The target is a TetR family bacterial regulatory protein from Clostridium. The site spans several helices and adjoining loops, and it is engaged by a helical minibinder of 92 residues.

Target sequence: MGRPKNTQNRDLIAKTAFNLFLNKGYNKTSYKDIADNSANERTLIQYYFPKKELLIVDFLNKLLSFSEQHIIEKSLKSDNNFVNLYIIGQIHFSFLLMNDEMKTLTLDIVSSRAITKEIVFFNENWVFSFFNMSVELNKELSDDIVMIMGGAYELIYRYISKGQSLNVPHLLKKIMISFLTSMGYEKNVSGELLSSYALSEETLCEANSYLKTALLK

Starting binder sequence: LNFPGITRAKVSSAMDKVMDDAVARADTAESKETVNDILVKYYKIQHDSSVAALKATAAEKQRIANEMANQLLELIKDQPDERDAFIRELRS

Predicted structure:
């Protein structure tokens, strides 16, 4: 599949940055490091990514896109769009928490106000795009999504920083119940439905392998 | 209406297709508001149908799928192009 020339350079820069974030850490990776390792000028990198945290936004956007692609390819889609969001979210966060390397990066992400500000805004827009809905026409839901995702990232921070394991289907169930409750649905009945779509460890491991290939190679 | 052999998956796929087209065509503030209201109500109907089907028998699932289709037809009754497209998708 052909891409515009500028998109190919942008994607190479982003991929280089992600690999550096995993290998030497987000905070220790400079624009100079990215330039050196991608054979690109620092000014071109700053043109595409004026703020370093936008490289994290690009990574998370690609992670969600590949997660969507995976549920289609593996016939994991449900006939309920809230359930599909739950399935995508389980895959997305399973990748972010799959090993110590990813947990270290995820901890850097959720520890940074600069990054968290950008990713909560990104998540809001992504969810509205997923449902073909307008933020401007749904301002109460917009505020609720900001509250839910902000709280979710604080919870992730708490678990990683204490060395506690997170059950990803359970985490996503908490997120989705809050979202559905905001939309006026019954908690207990929605929770029962979502529990029937909790992904197995085997399914999550298969998704992690796919995402690793799509993102790193 | 009655749609023999229909599944909730086909009902949702048909409605998704119709609503994707409606979103693409909405070009005024009024049409965008109408489409947004329909989407919100569609997702509620879809969710309620999934809940009803969770522990249903095969016969009950067939009835639930037909009920969902008719609830969506009522939802879009004032949108004749979308209604006609939805019926065509369900019968294809």
């Amino acid at each position: 599949m052909g891409r515009p020339k500028n998109t190919q350079n942008r994607d190479l820069i982003a991929k280089t940055a992600f690999n550096l974030f995993l290998n030497k850490g987000y905070n220790k990776t400079s624009y100079k490091d990215i330039a050196d390792n991608s054979a690109n000028e620092r000014t071109l990198i700053q043109y595409y990514f004026p703020k370093k945290e936008l490289l994290i936004v690009d990574f998370l956007n690609k992670l969600l896109s590949f997660s969507e692609q995976h549920i289609i390819e593996k016939s994991l889609k449900s006939d309920n769009n809230f359930v599909n969001l739950y399935i995508i979210g389980q895959i997305h966060f399973s990748f972010l928490l799959m090993n110590d390397e990813m947990k270290t990066l995820t901890l850097d992400i959720v520890s940074s106000r600069a990054i968290t500000k950008e990713i909560v805004f990104f998540n809001e827009n992504w969810v509205f795009s997923f449902f073909n809905m307008s933020v401007e026409l749904n301002k109460e839901l917009s505020d609720d999504i900001v509250m839910i995702m902000g709280g979710a990232y604080e919870l992730i921070y708490r678990y990683i920083s204490k060395g506690q394991s997170l059950n990803v289907p359970h985490l996503l169930k908490k997120i989705m119940i809050s979202f559905l409750t905001s939309m006026g649905y019954e908690k207990n009945v929605s929770g029962e439905l979502l529990s029937s779509y909790a992904l197995s460890e085997e399914t999550l491991c298969e998704a992690n392998s796919y995402l690793k290939t799509a993102l790193l190679k | 209406l009655n749609f023999p052999g229909i599944t909730r998956a086909k009902v949702s796929s048909a409605m998704d297709k119709v609503m994707d087209d409606a979103v693409a065509r909405a070009d005024t503030a009024e049409s965008k508001e109408t489409v947004n209201d329909i989407l919100v109500k569609y997702y509620k109907i879809q969710h309620d149908s999934s809940v009803a089907a969770l522990k249903a028998t095969a016969a009950e699932k067939q009835r639930i799928a037909n009920e969902m289709a008719n609830q969506l037809l009522e939802l879009i009754k004032d949108q004749p192009d979308e209604r006609d497209a939805f019926i065509r998708e369900l019968r294809s």

Every structure here is predicted, and every outcome is inferred from those predictions rather than measured.

In the starting design, which serves as the first lead, binder helix 1 meets target Asp79 and Asn132. Helix 2 supplies most of the interface, running from target Leu137 and Asn138, past Phe131, Met133 and Phe82, to Tyr185, Val189 and Leu193. The loop that follows reaches target Glu192.

The first variant, S50D, is predicted to be neutral. Like the serine it replaces in helix 2, the aspartate hydrogen bonds to target Asn80 and rests against Leu193. Elsewhere, binder Val51 gains contact with target Leu193, while binder Arg8 and Ser12 lose their polar links to target Asp79. The change is not kept.

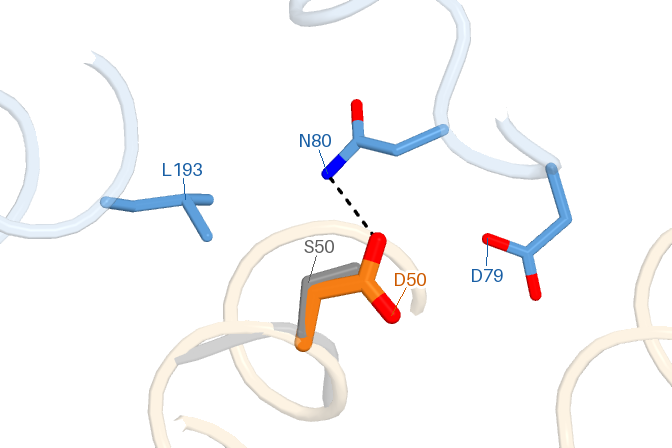
S50D near target Asp79, Asn80 and Leu193, with the old side chain in gray, the new one in orange and target residues in blue. These views use one predicted model apiece and draw its polar contacts as dashes; the text goes by what most predictions agree on, which may be fewer bonds.

N36F, also in helix 2, is expected to hurt and is set aside. Binder Asn36 lies against target Leu137 and hydrogen bonds to Asn138. Phenylalanine touches target Met133 and Asn138 but cannot form that bond, which may explain the result. Binder Tyr43 also loses contact with target Met133.

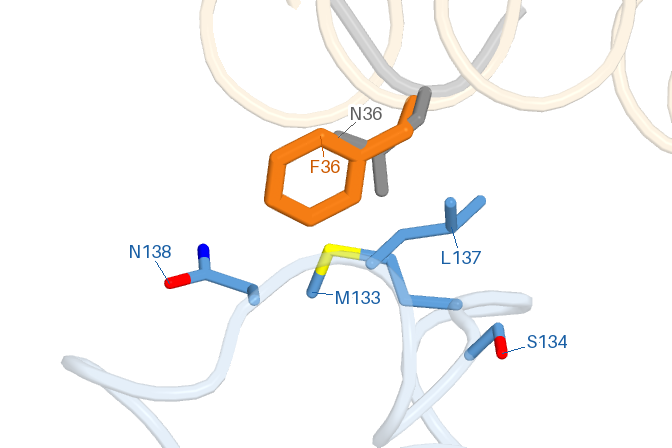
N36F with target Met133, Ser134, Leu137 and Asn138.

With E82L, the modelled interface improves greatly, and this variant becomes the current lead. Neither glutamate nor leucine at this helix 4 position makes a persistent contact with the target, so the contacts do not explain the gain. An effect on the binder's own fold is possible.

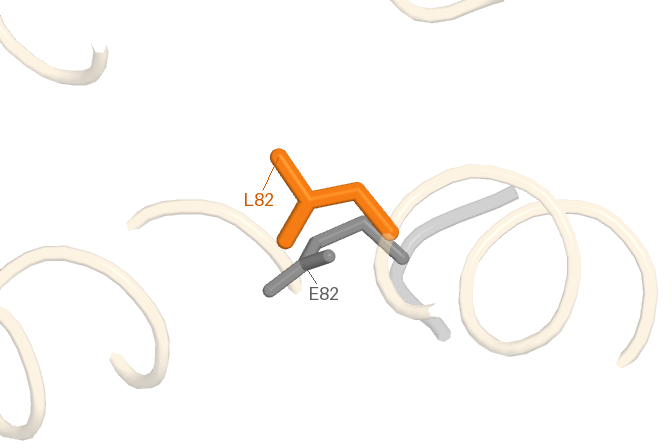
E82L, with no target residue near enough to be drawn.

K55L leaves the modelled interface about as good as that of the current lead and is not adopted. In the loop after helix 2, binder Lys55 forms a salt bridge with target Glu192, whereas leucine finds no lasting partner. Binder His47 also loses contact with target Tyr185. The salt bridge appears dispensable, as solvent-exposed charge pairs often are.

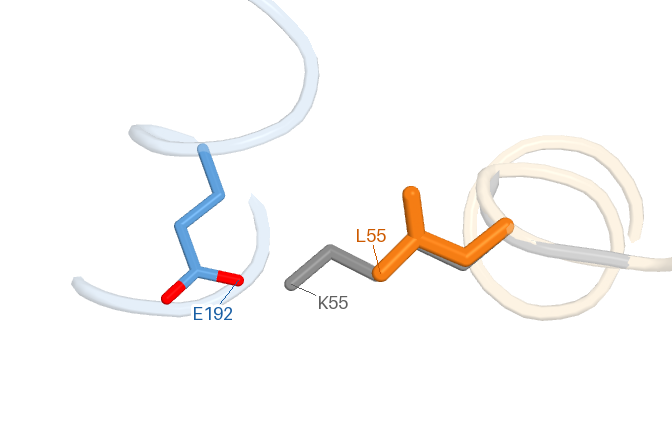
K55L with target Glu192.

S12Y is predicted to be strongly deleterious, so serine stays. From helix 1, binder Ser12 hydrogen bonds to the backbone of target Asp79. Tyrosine still touches that residue but loses the bond, probably because its hydroxyl sits much farther from the helix.

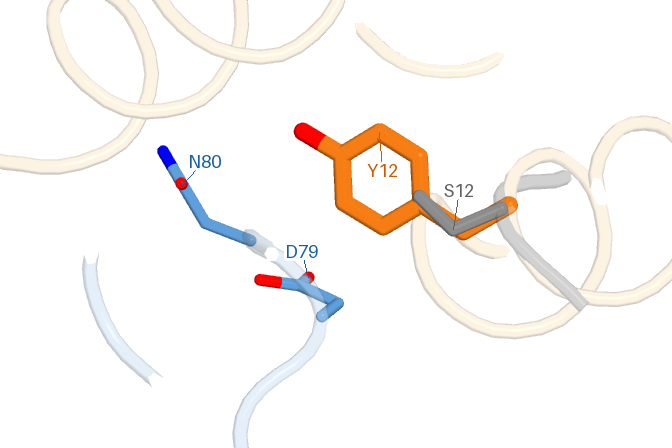
S12Y with target Asp79 and Asn80.

The helix 2 pair V40K+H47F is expected to help, and both changes join E82L in the current lead. Lys40 preserves the valine's contact with target Met133 and adds a hydrogen bond to Asn138. Phe47 gives up the histidine's hydrogen bonds to target Asn80 and Ser190, but extends its packing from Phe82 and Tyr185 to Leu180, Val189, Ser190 and Leu193. Binder Asp16 also gains a hydrogen bond to target Asn81. A nonpolar ring plausibly suits the largely hydrophobic patch around Phe47, although neither change can be credited alone.

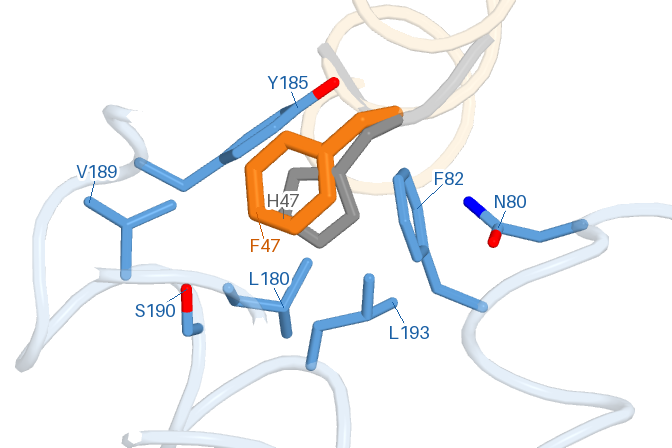
H47F among target Asn80, Phe82, Leu180, Tyr185, Val189, Ser190 and Leu193.

The modelled interface deteriorates sharply with Y43P+L54R, which is discarded. Binder Tyr43 nestles among target Asn81, Phe82, Phe131 and Met133 and hydrogen bonds to the Phe131 backbone. Proline reaches only Phe82 and, lacking a backbone NH, may distort helix 2. In the loop, Arg54 trades the leucine's packing against target Glu192 and Leu193 for a hydrogen bond to Ser196. Binder Asp16, Lys40 and Gln46 lose hydrogen bonds too. Proline is a likely cause, but its effect is not isolated.

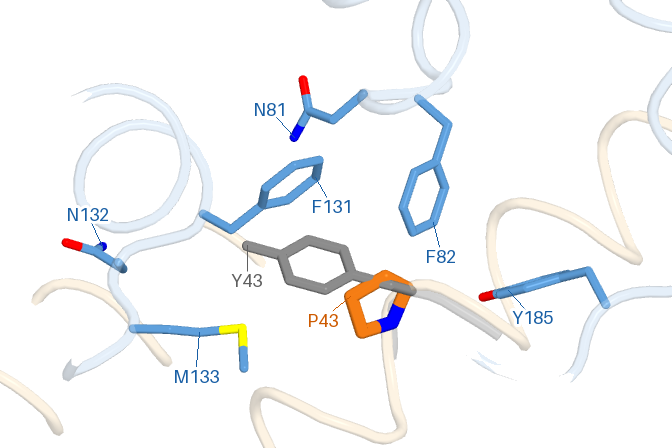
Y43P with target Asn81, Phe82, Phe131, Asn132, Met133 and Tyr185.

D20E is expected to make little difference and is not retained. In helix 1, Asp20 hydrogen bonds to target Asn132, which the longer glutamate only grazes. Binder Val23 loses its contact with the same residue, suggesting that these interactions contribute little.

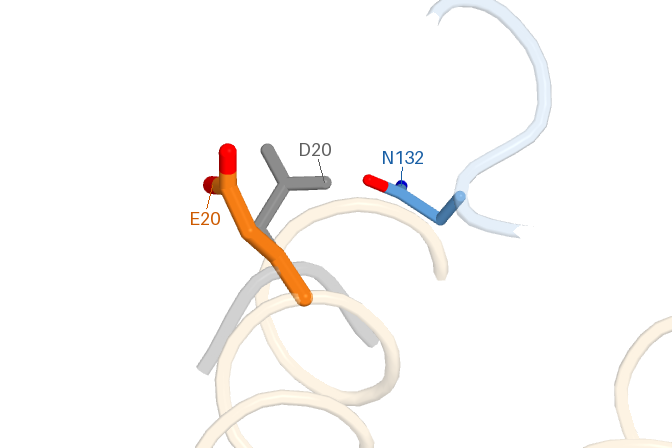
D20E with target Asn132.

R8W is predicted to be deleterious, and the current lead stands. Binder Arg8, in helix 1, forms a salt bridge with target Asp79. Tryptophan lies against Asp79 and Asn80 but offers no complementary charge, and the hydrogen bond from binder Lys40 to target Asn138 disappears, along with packing by binder Gln46. The new contacts apparently fail to offset these losses.

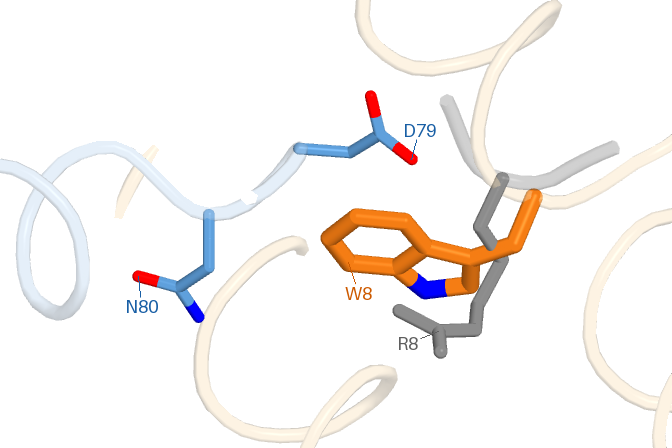
R8W with target Asp79 and Asn80.

V23L+F47V is expected to hurt considerably and is dropped. Leu23 touches target Asn132 from helix 1, just as valine does. Val47 contacts target Phe82 and Tyr185 but no longer Leu180, Val189, Ser190 or Leu193, and binder Asp16 loses its bond to target Asn81. The contacts point to poor coverage of the hydrophobic patch, though V23L may contribute.

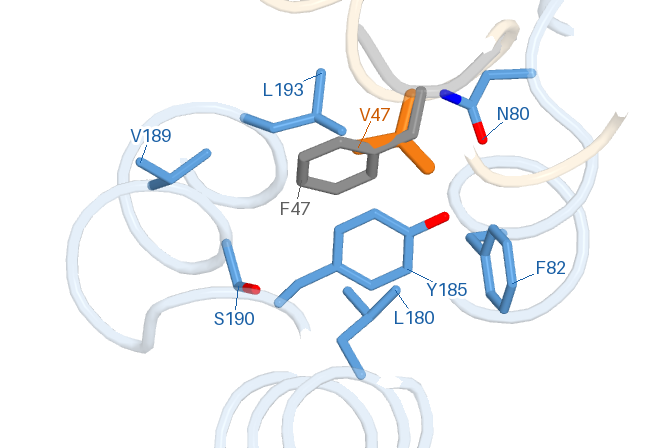
F47V with target Asn80, Phe82, Leu180, Tyr185, Val189, Ser190 and Leu193.

S49A+M68Y is predicted to be beneficial, and both changes enter the current lead. Neither position 49 in helix 2 nor position 68 in helix 3 consistently touches the target, before or after. At the interface, binder Ser50 gains a hydrogen bond to target Asp79, and binder Ser12 packs against that residue. The benefit may be indirect, through alanine's helix preference or altered packing within the binder, and cannot be assigned to either change.

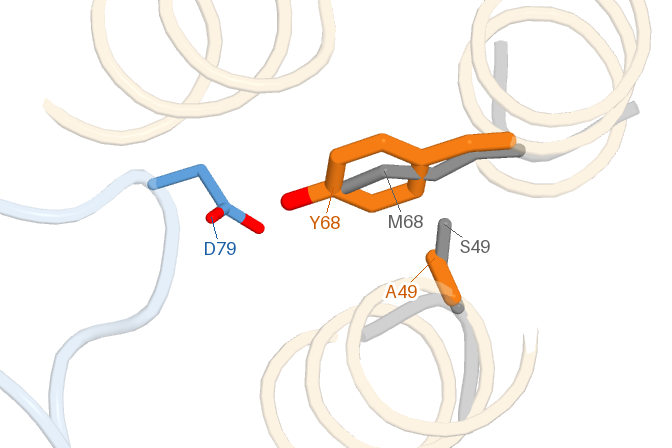
S49A and M68Y with target Asp79.

With R8Y+E33D, the modelled interface deteriorates markedly, and neither change is kept. Tyr8 still touches target Asp79 but cannot form the salt bridge, while position 33 in helix 2 only brushes target Leu137 with either acidic side chain. Hydrogen bonds from binder Asp16, Lys40 and Ser50 are also lost. As with R8W, the missing positive charge is a plausible cause, though E33D may share responsibility.

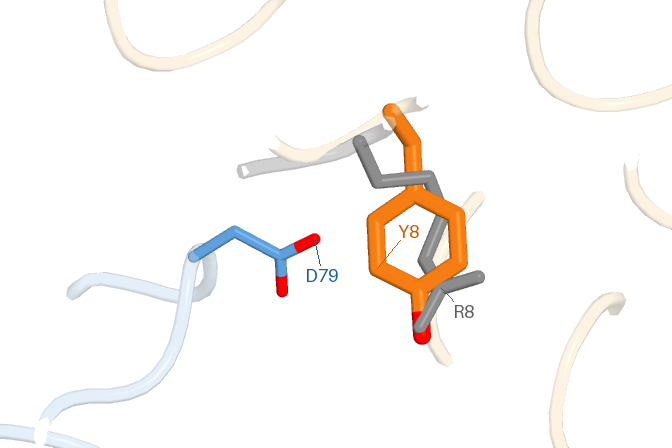
R8Y with target Asp79.

R8A+F47M is expected to hurt and is not carried forward. Ala8 remains in contact with target Asp79 without the charge pair. Met47 keeps target Tyr185 and Leu193 but loses Leu180, Val189 and Ser190, suggesting that a flexible chain covers this surface less well than a ring. Binder Lys40 and Ser50 again lose hydrogen bonds, and either change could account for the decline.

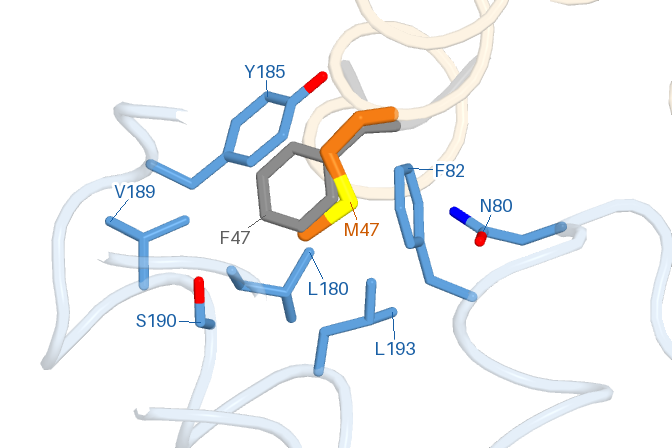
F47M with target Asn80, Phe82, Leu180, Tyr185, Val189, Ser190 and Leu193.

For S12A+F47R, the predicted effect is strongly deleterious, and the current lead is unchanged. Alanine lacks the hydroxyl that bonds to the backbone of target Asp79. Arg47 touches target Phe82, Tyr185 and Val189 but gives up Leu180, Ser190 and Leu193, and it brings a charge into mostly nonpolar surroundings. Both effects may be costly, and this variant does not separate them.

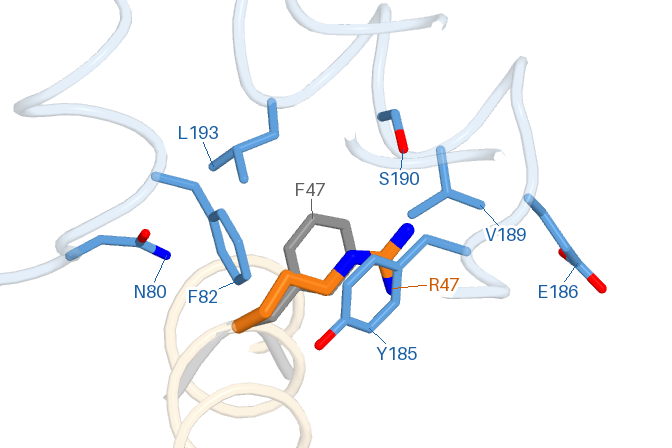
F47R with target Asn80, Phe82, Tyr185, Glu186, Val189, Ser190 and Leu193.

E33I is predicted to be neutral and is not adopted. Isoleucine settles against target Leu137, which the glutamate scarcely reaches, but this hydrophobic contact at the edge of the site appears to add little.

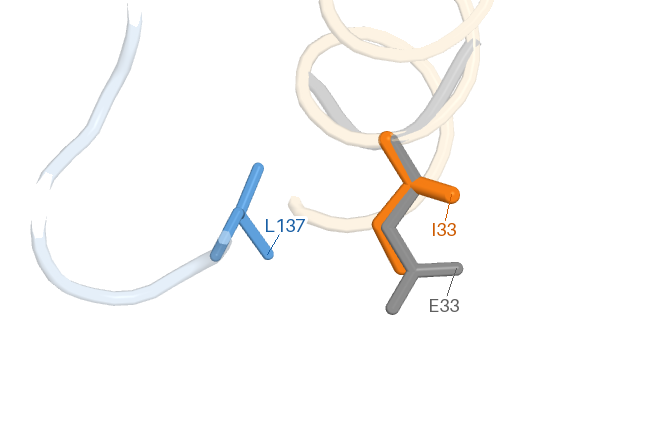
E33I with target Leu137.

The best design overall carries V40K+H47F+S49A+M68Y+E82L. Its interface is predicted with confidence and is greatly improved over the starting model.

Final binder sequence: LNFPGITRAKVSSAMDKVMDDAVARADTAESKETVNDILKKYYKIQFDASVAALKATAAEKQRIANEYANQLLELIKDQPDLRDAFIRELRS

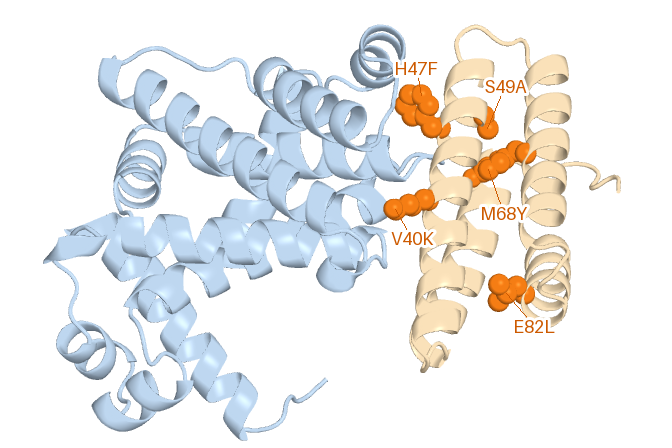
The final complex, with the target in pale blue, the binder in pale orange and the side chains that differ from the start as orange spheres.

Against this target, the predictions favor a helix presenting two aromatic side chains: binder Tyr43 against target Phe82, Phe131 and Met133, and binder Phe47 across target Leu180, Tyr185, Val189 and Leu193. Around them, they favor well-matched polar groups. Target Asp79 is best served by the positive charge of binder Arg8 and the short, hydroxyl-bearing side chain of Ser12, and target Asn138 by hydrogen bonds from binder Asn36 and Lys40. Binder Leu82 and the Ala49 and Tyr68 pair are favored despite making no regular target contact, whereas the changes tried at binder positions 20, 50 and 55, and isoleucine at 33, make little difference.

The predictions disfavor bulky aromatics in place of the polar side chains at binder positions 8, 12 and 36. On the evidence of paired changes only, they also argue against proline at 43 and against a small, flexible or charged replacement for Phe47.